The starting design is a 78-residue minibinder that lays two helices and a pair of strands against a bacterial addiction module toxin of the HicA family.

Target: MSILPMLNYSAIVRVLLKAGFFVVRQKGSHVFLRHFKDHNRFATVPRHTRDISRKDLASILRQSKIPVQEFLRLLGKK

Starting design: SEEEEEEDRRYFMRILRKLIRAAERAIRRGERGKRYEVEDDEGTDIHIPMEDPRESRRGARRFLRVLEREEEEAEEAQ

Folding the sequences together gives this model.
């Protein structure tokens, strides 16, 4: 039942949307998002991966400049 | 879990549908380059910059079809 972390791309996209990002495009196996105000904040999220690797998640947090604690807070909202 | 994954996917689909409706309104009004806000189920404002509403609608419709297919496949596996 609880296999953590089983974060697929849609969970990550949900958090990014709540953090002020919007989808710019979806191309192939990746979703590209950008922050609506700060053009230096973006994220590229792999879509085909069942579970997002720790490496990919770290890259997404770095690109988006979302602190880990804020990511976890938004992830836990229903 | 699969339930959480399905929930996240449905959330994203709901946002895409709201985007499509906003794009359709923008097209009728002849608006371009405007920013829109849609409210999610928890009252969070989701920001949707819409440079070209026709392109935004086309992209959102394409992505929605992808997610609908994923939903159907997940339901068949259950």
């Amino acid at each position: 039942m609880s296999i953590l972390p089983m974060l697929n791309y849609s969970a990550i996209v949900r958090v990014l949307l709540k953090a002020g990002f919007f989808v710019v495009r979806q191309k192939g196996s990746h979703v590209f998002l950008r922050h609506f105000k700060d053009h230096n904040r973006f994220a590229t999220v792999p879509r085909h991966t069942r579970d997002i690797s720790r490496k990919d998640l770290a890259s997404i947090l770095r690109q988006s400049k979302i602190p880990v604690q804020e990511f976890l807070r938004l992830l836990g909202k229903k | 879990s699969e339930e959480e994954e399905e929930e996240d996917r449905r959330y994203f689909m709901r946002i895409l549908r709201k985007l499509i409706r906003a794009a359709e309104r923008a097209i009728r009004r002849g608006e371009r380059g405007k920013r829109y806000e849609v409210e999610d189920d928890e009252g969070t404002d989701i920001h949707i910059p819409m440079e070209d509403p026709r392109e935004s609608r086309r992209g959102a419709r394409r992505f929605l079809r992808v997610l609908e297919r994923e939903e159907e496949e997940a339901e068949e596996a259950q």

The binder's first helix runs along the target helix carrying Arg14, Leu17 and Lys18. Its strands reach the target's Phe22 and Phe36, and its second helix covers the target's Tyr9, Val23 and Val31. All structures here are computed, and every change in binding is a prediction model's assessment of the interface rather than a measurement.

## Variant 1: Phe63 and Val66

In the second helix, phenylalanine 63 goes to serine and valine 66 to glutamate. Phe63 rests against the target's Val23, Gln26, Val31 and Arg47, while Val66 grazes that arginine. The model finds this variant less likely to bind than the start and cannot place it reliably. Losing the ring's nonpolar cover is a plausible cause, though the two mutations are not separated.

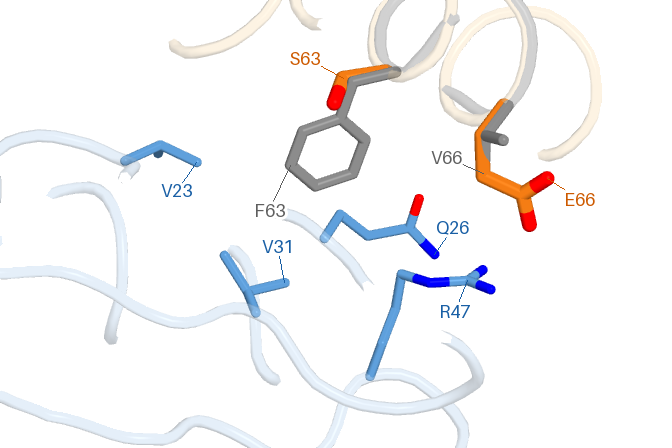
Phenylalanine 63 to serine and valine 66 to glutamate, overlaid on the earlier pose, with old side chains gray, new ones orange and target Val23, Gln26, Val31 and Arg47 blue. Only one of the repeated predictions is pictured each time, with dashes for its possible hydrogen bonds; some don't hold up in repeat predictions, and the text doesn't count them.

## Variant 2: Ile15 and Asp40

Isoleucine 15 to tryptophan changes a contact with target Leu17, and aspartate 40 to glutamine changes a salt bridge partner of target Lys18. Binding is predicted to be less likely, and no dependable pose emerges. Tryptophan may be too bulky here, the lysine may miss the negative charge, or both.

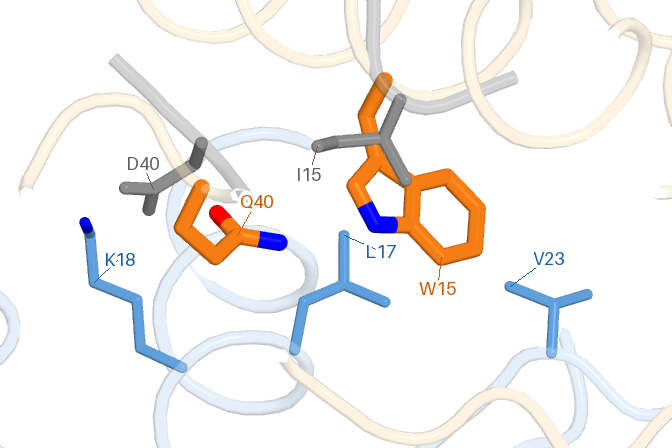
Isoleucine 15 to tryptophan and aspartate 40 to glutamine, overlaid on the earlier pose beside target Leu17, Lys18 and Val23.

## Variant 3: Glu5

Glutamate 5, which leans on target Asn8 from the start of the first helix, becomes leucine. The modelled chance of binding hardly moves, so the start remains the running best. Leucine makes the same contact, suggesting that it needs no charge.

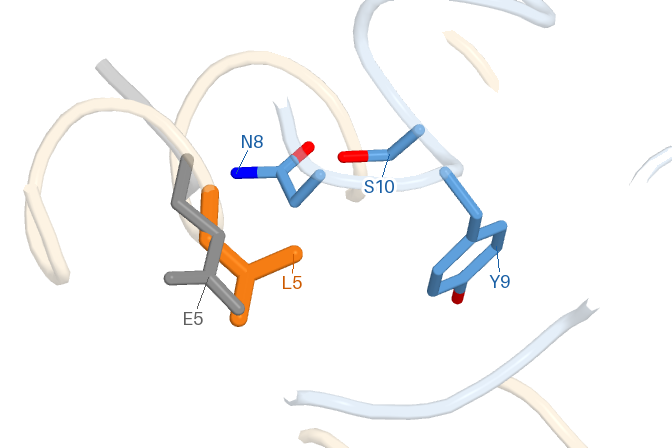
Glutamate 5 to leucine, near target Asn8, Tyr9 and Ser10.

## Variant 4: Gly59

Glycine 59, in the second helix and without a consistent target contact, becomes glutamate. By the model, this variant is far more likely to bind, and it becomes the running best. Glu59 only brushes target Gln26, too little to explain the gain. Replacing a flexible glycine might steady the helix in this background.

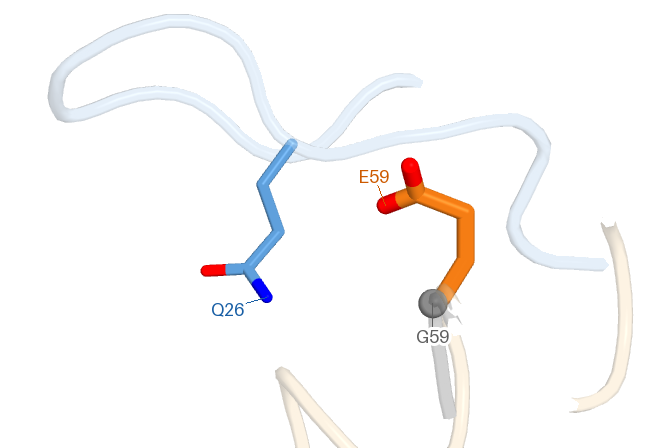
Glycine 59 to glutamate, beside target Gln26.

## Variant 5: Asp8

Aspartate 8 goes to glutamate. The aspartate sits against the target's Ser10 and Ala11 and forms a salt bridge with its Arg14. Predicted binding becomes far less likely, with no trustworthy placement. Since the charge is unchanged, the extra methylene probably fits poorly where the two helices meet.

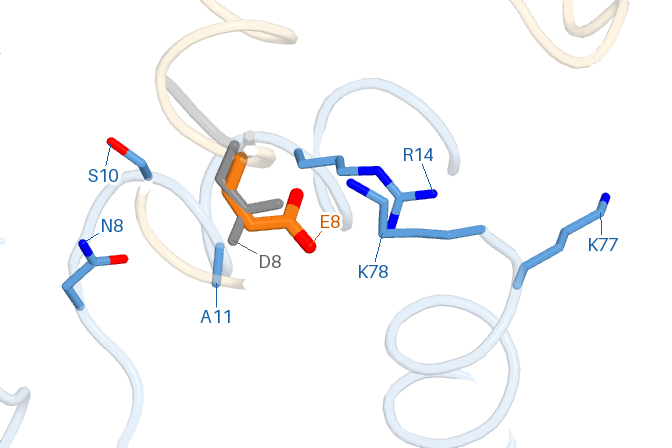
Aspartate 8 to glutamate, with target residues including Ser10, Ala11 and Arg14.

## Variant 6: Glu42 and Ile46

This variant combines glutamate 42 to lysine with isoleucine 46 to valine. Glu42 pairs with target Lys18 from a loop, and Ile46 touches target Leu17. The model rates it much less likely to bind and settles on no clear pose. Repulsion between the lysines is a reasonable suspect, but the smaller valine could contribute.

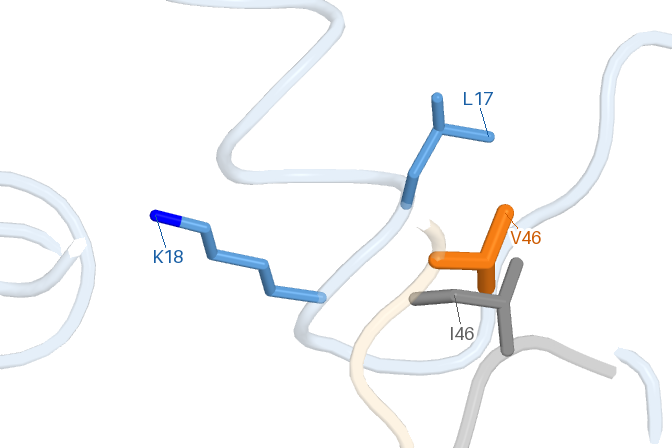
Isoleucine 46 to valine, near target Leu17 and Lys18.

## Variant 7: Leu19 and Asp45

Leucine 19 goes to arginine in the first helix, and aspartate 45 to isoleucine in the second strand. Neither original residue holds a lasting target contact. Binding is far more likely in the model, and both mutations join the running best.

Arg19 forms a hydrogen bond to the backbone of target Val23, while Ile45 makes no regular contact. The long donor may anchor the helix to the target's strand, and isoleucine generally suits strands better than aspartate. Neither can be credited alone.

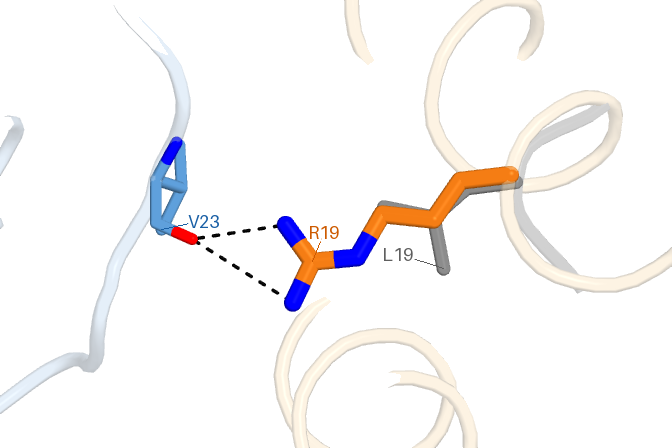
Leucine 19 to arginine, beside target Val23.

## Variant 8: Phe12

Phenylalanine 12, which now contacts the target's Val13 and Val23, becomes valine. The result is more likely to bind, by the model, and takes over as the running best. Val12 keeps only the Val13 contact, but binder Ile46 settles against target Leu17 and Lys18, and binder Glu59 against target Arg25. A smaller side chain may let the surrounding surfaces seat better.

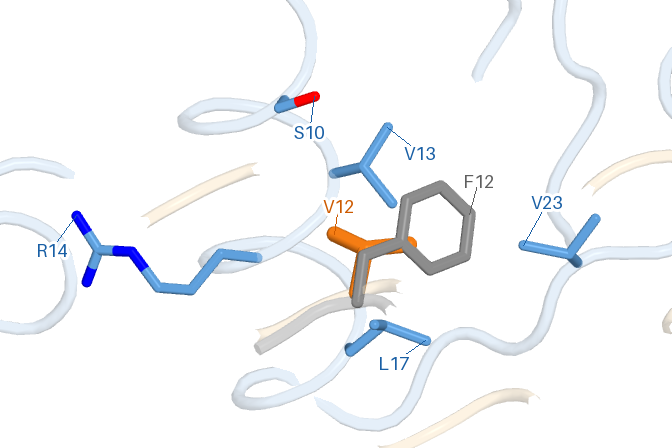
Phenylalanine 12 to valine, among target Ser10, Val13, Arg14, Leu17 and Val23.

## Variant 9: Asp8 and His47

Aspartate 8, the partner of target Arg14, becomes asparagine, and histidine 47, lying on target Phe36, becomes arginine. The prediction is about level, so neither is kept. The new asparagine still touches target Ser10 and Ala11 and hydrogen bonds to Arg14, and the new arginine stays on Phe36. Set beside the glutamate result, this suggests that length matters more than charge at binder position 8.

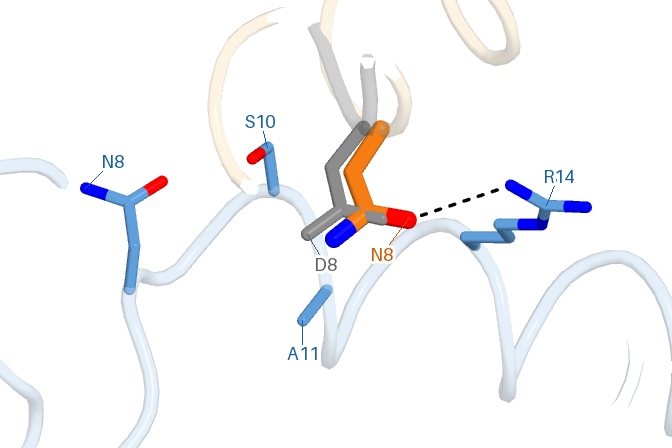
Aspartate 8 to asparagine, facing the target's Asn8, Ser10, Ala11 and Arg14.

## Variant 10: His47 and Phe63

Histidine 47 goes to glutamate and phenylalanine 63 to tyrosine. The histidine meets target Phe36, and the phenylalanine now covers target Tyr9, Val23, Gln26 and Val31. The model considers binding about equally likely, and the running best stands. Both replacements preserve those contacts, tyrosine presumably because it retains the aromatic ring.

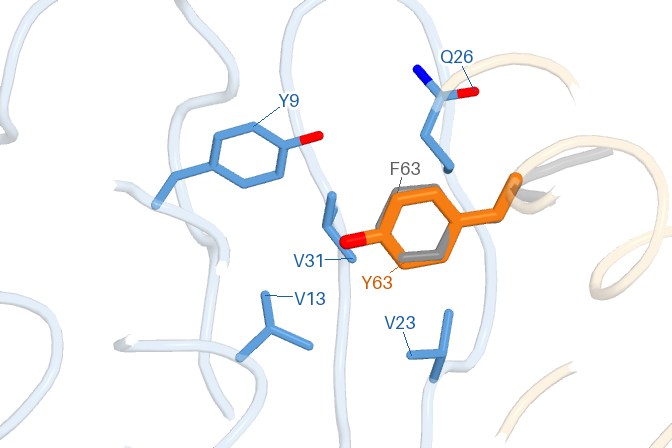
Phenylalanine 63 to tyrosine, among target Tyr9, Val13, Val23, Gln26 and Val31.

## Variant 11: Tyr11 and Leu67

Tyrosine 11, lying along target Arg14 and Lys18, becomes arginine, while leucine 67, against target Tyr9, becomes phenylalanine. The computed likelihood of binding falls sharply, and the pose is uncertain. Arginine would bring positive charge to an already positive patch, and phenylalanine could crowd Tyr9. Either might be responsible.

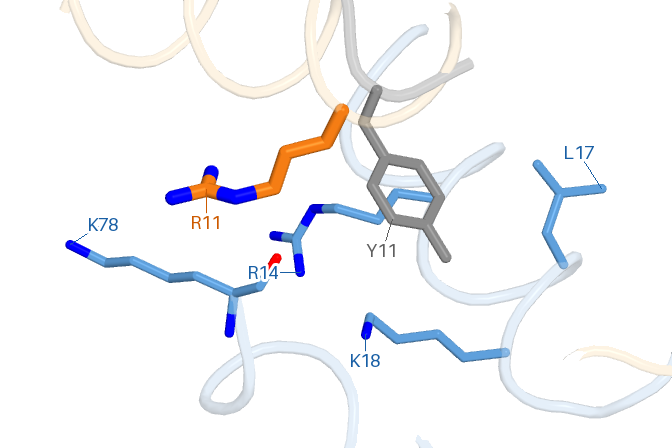
Tyrosine 11 to arginine, near target Arg14, Leu17, Lys18 and Lys78.

## Variant 12: Thr44 and Ala74

The mutations are threonine 44 to tyrosine and alanine 74 to glutamate. Thr44 touches target Lys18, and Ala74 has no regular partner. This variant is predicted to be about as likely to bind, and is not carried forward. Tyr44 reaches target Lys77 instead, perhaps an even trade of one lysine for another, while Glu74 remains unengaged.

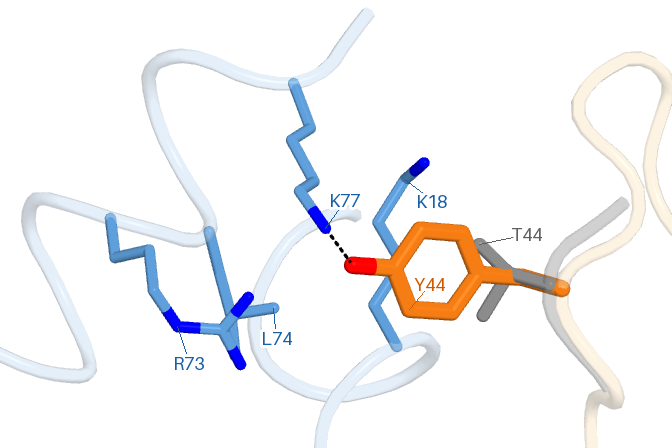
Threonine 44 to tyrosine, with target Lys18, Arg73, Leu74 and Lys77.

## Variant 13: Arg9

Arginine 9, in glancing contact with target Ser10, becomes leucine. The model sees no real difference, leaving the running best in place. Leucine just skims target Tyr9 and Ser10, so this position appears peripheral.

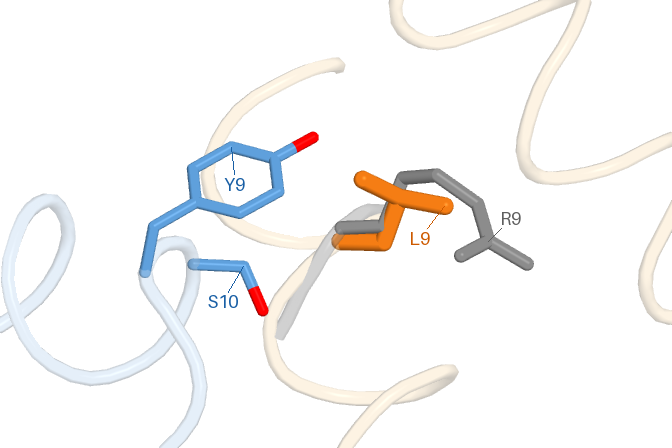
Arginine 9 to leucine, beside target Tyr9 and Ser10.

## Variant 14: Glu42 and His47

Glutamate 42 goes to aspartate and histidine 47 to valine. Glu42 pairs with target Lys18 and hydrogen bonds to the backbone of target Lys78, while His47 lies on target Phe36. Modelled binding holds steady, and neither mutation is adopted. Asp42 loses Lys78 but keeps the salt bridge, apparently the more important interaction, and Val47 still meets Phe36.

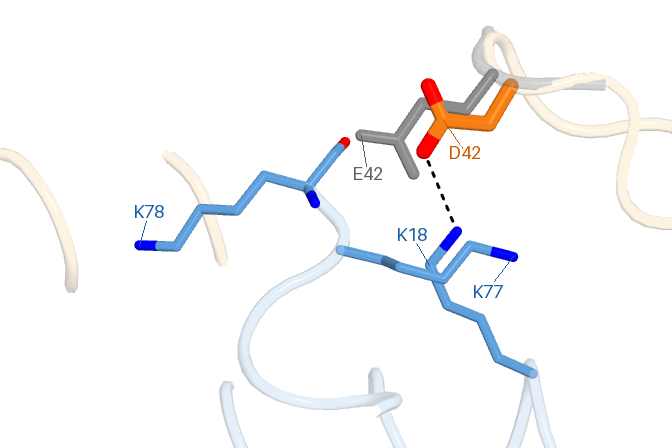
Glutamate 42 to aspartate, near target Lys18, Lys77 and Lys78.

## Variant 15: Glu59 and Phe63

Glutamate 59, now in a salt bridge with target Arg25, returns to glycine, and phenylalanine 63, over the patch around target Val23, becomes tyrosine. By the model, binding is roughly as likely as before, so the running best is retained.

Gly59 gives up Arg25, and Tyr63 keeps target Val23, Gln26 and Val31 but loses Tyr9. The contacts do not explain why undoing a large gain costs so little. Mutations acquired since may make Glu59 dispensable, or the tyrosine may compensate.

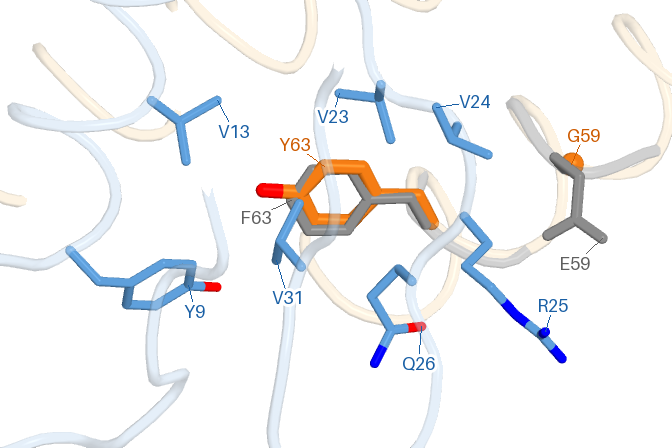
Phenylalanine 63 to tyrosine and glutamate 59 to glycine, with target residues including Tyr9, Val23, Arg25, Gln26 and Val31.

## Variant 16: Glu42 and Pro49

Glutamate 42 to aspartate comes with proline 49 to isoleucine. The glutamate engages target Lys18 and Lys78, and the proline sits against target Phe22 and Phe36. The predicted chance of binding is much the same, and neither is kept. Asp42 holds the salt bridge and Ile49 contacts both rings, so the main interactions seem preserved.

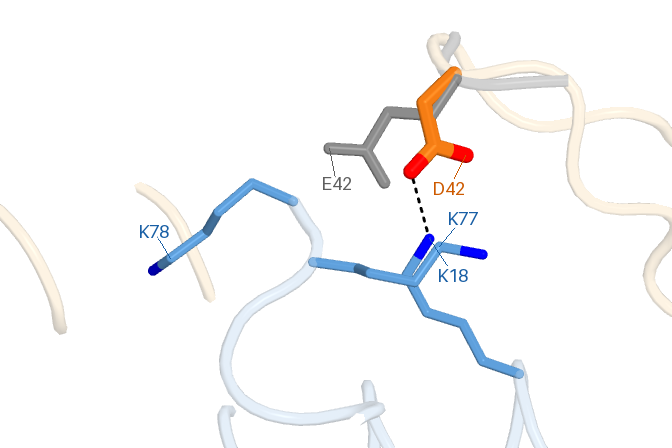
Glutamate 42 to aspartate, alongside target Lys18, Lys77 and Lys78.

## Variant 17: Pro49

Proline 49, on target Phe22 and Phe36, goes to serine. This is essentially a tie in the model, and the proline stays. Even the small, polar serine touches both rings, which argues against a strict side chain requirement.

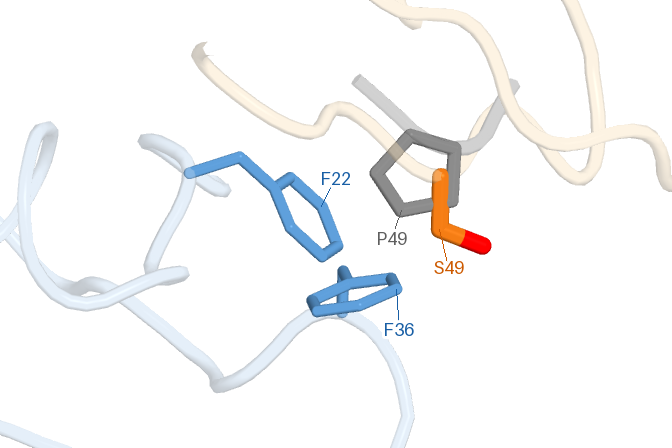
Proline 49 to serine, against target Phe22 and Phe36.

## Variant 18: His47

Histidine 47 to glutamate changes the residue on target Phe36 by itself. Binding looks no more or less likely to the model, so the histidine remains. Glutamate maintains the contact, as arginine and valine do, implying little preference for charge here.

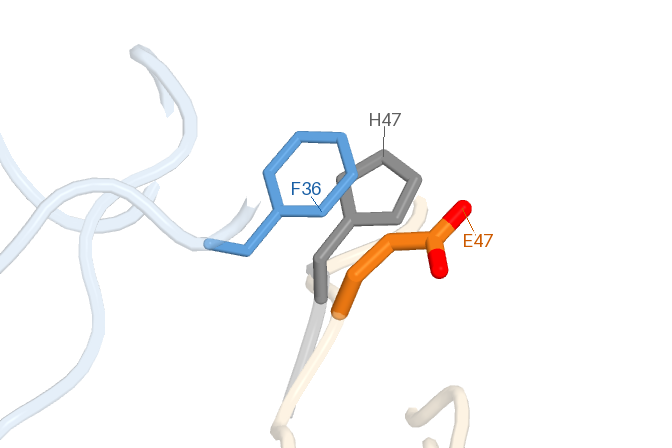
Histidine 47 to glutamate, beside target Phe36.

## Variant 19: Glu5 and Arg19

Glutamate 5, against target Asn8, becomes proline, and arginine 19, hydrogen bonded to the backbone of target Val23, becomes lysine. The variant is computed to be about as likely to bind, and is set aside. Pro5 only grazes Asn8, while Lys19 makes the same backbone bond, suggesting that either long donor can serve.

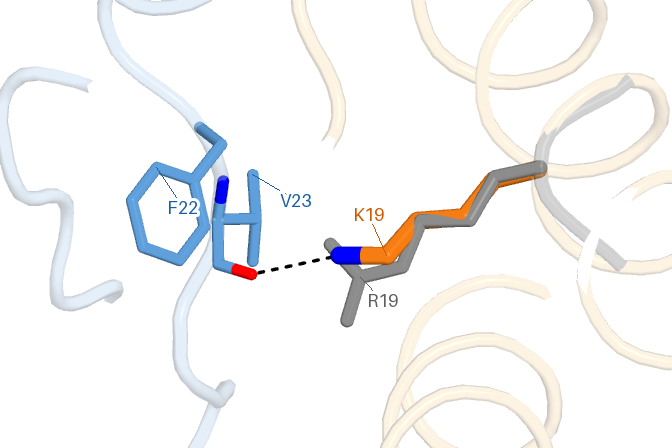
Arginine 19 to lysine, near target Phe22 and Val23.

## The overall best

Variant 8 ranks best, carrying phenylalanine 12 to valine, leucine 19 to arginine, aspartate 45 to isoleucine and glycine 59 to glutamate. The model places it confidently and rates it far more likely to bind than the start.

Final design: SEEEEEEDRRYVMRILRKRIRAAERAIRRGERGKRYEVEDDEGTIIHIPMEDPRESRREARRFLRVLEREEEEAEEAQ

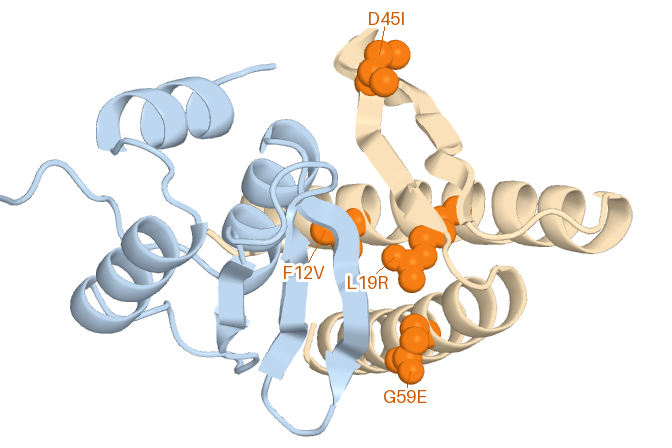
The final complex, with the target pale blue, the binder pale orange and side chains that differ from the start as orange spheres.

Along the target's positively charged helix, the predictions favor a short aspartate or asparagine at binder position 8, facing Arg14, and acidic residues at 40 and 42, facing Lys18. Binder Tyr11, Ile15 and Ile46 supply the surrounding packing, and valine is preferred to phenylalanine at 12.

Over the target's strands, they favor an aromatic ring at binder position 63, covering Val23 and Val31. Arginine or lysine at 19 can reach the target's Val23 backbone, although the predicted gain is seen only together with binder Ile45. Glutamate at 59 helps greatly in one background but appears dispensable in another, and binder positions 5, 9, 47 and 49 accept quite different side chains.

The clearest thing to avoid is lengthening binder Asp8 to glutamate. On the less certain evidence of paired mutations, the predictions also discourage positive charge at 11 or 42, loss of the acid at 40, bulky aromatics at 15 or 67, and serine at 63 combined with glutamate at 66.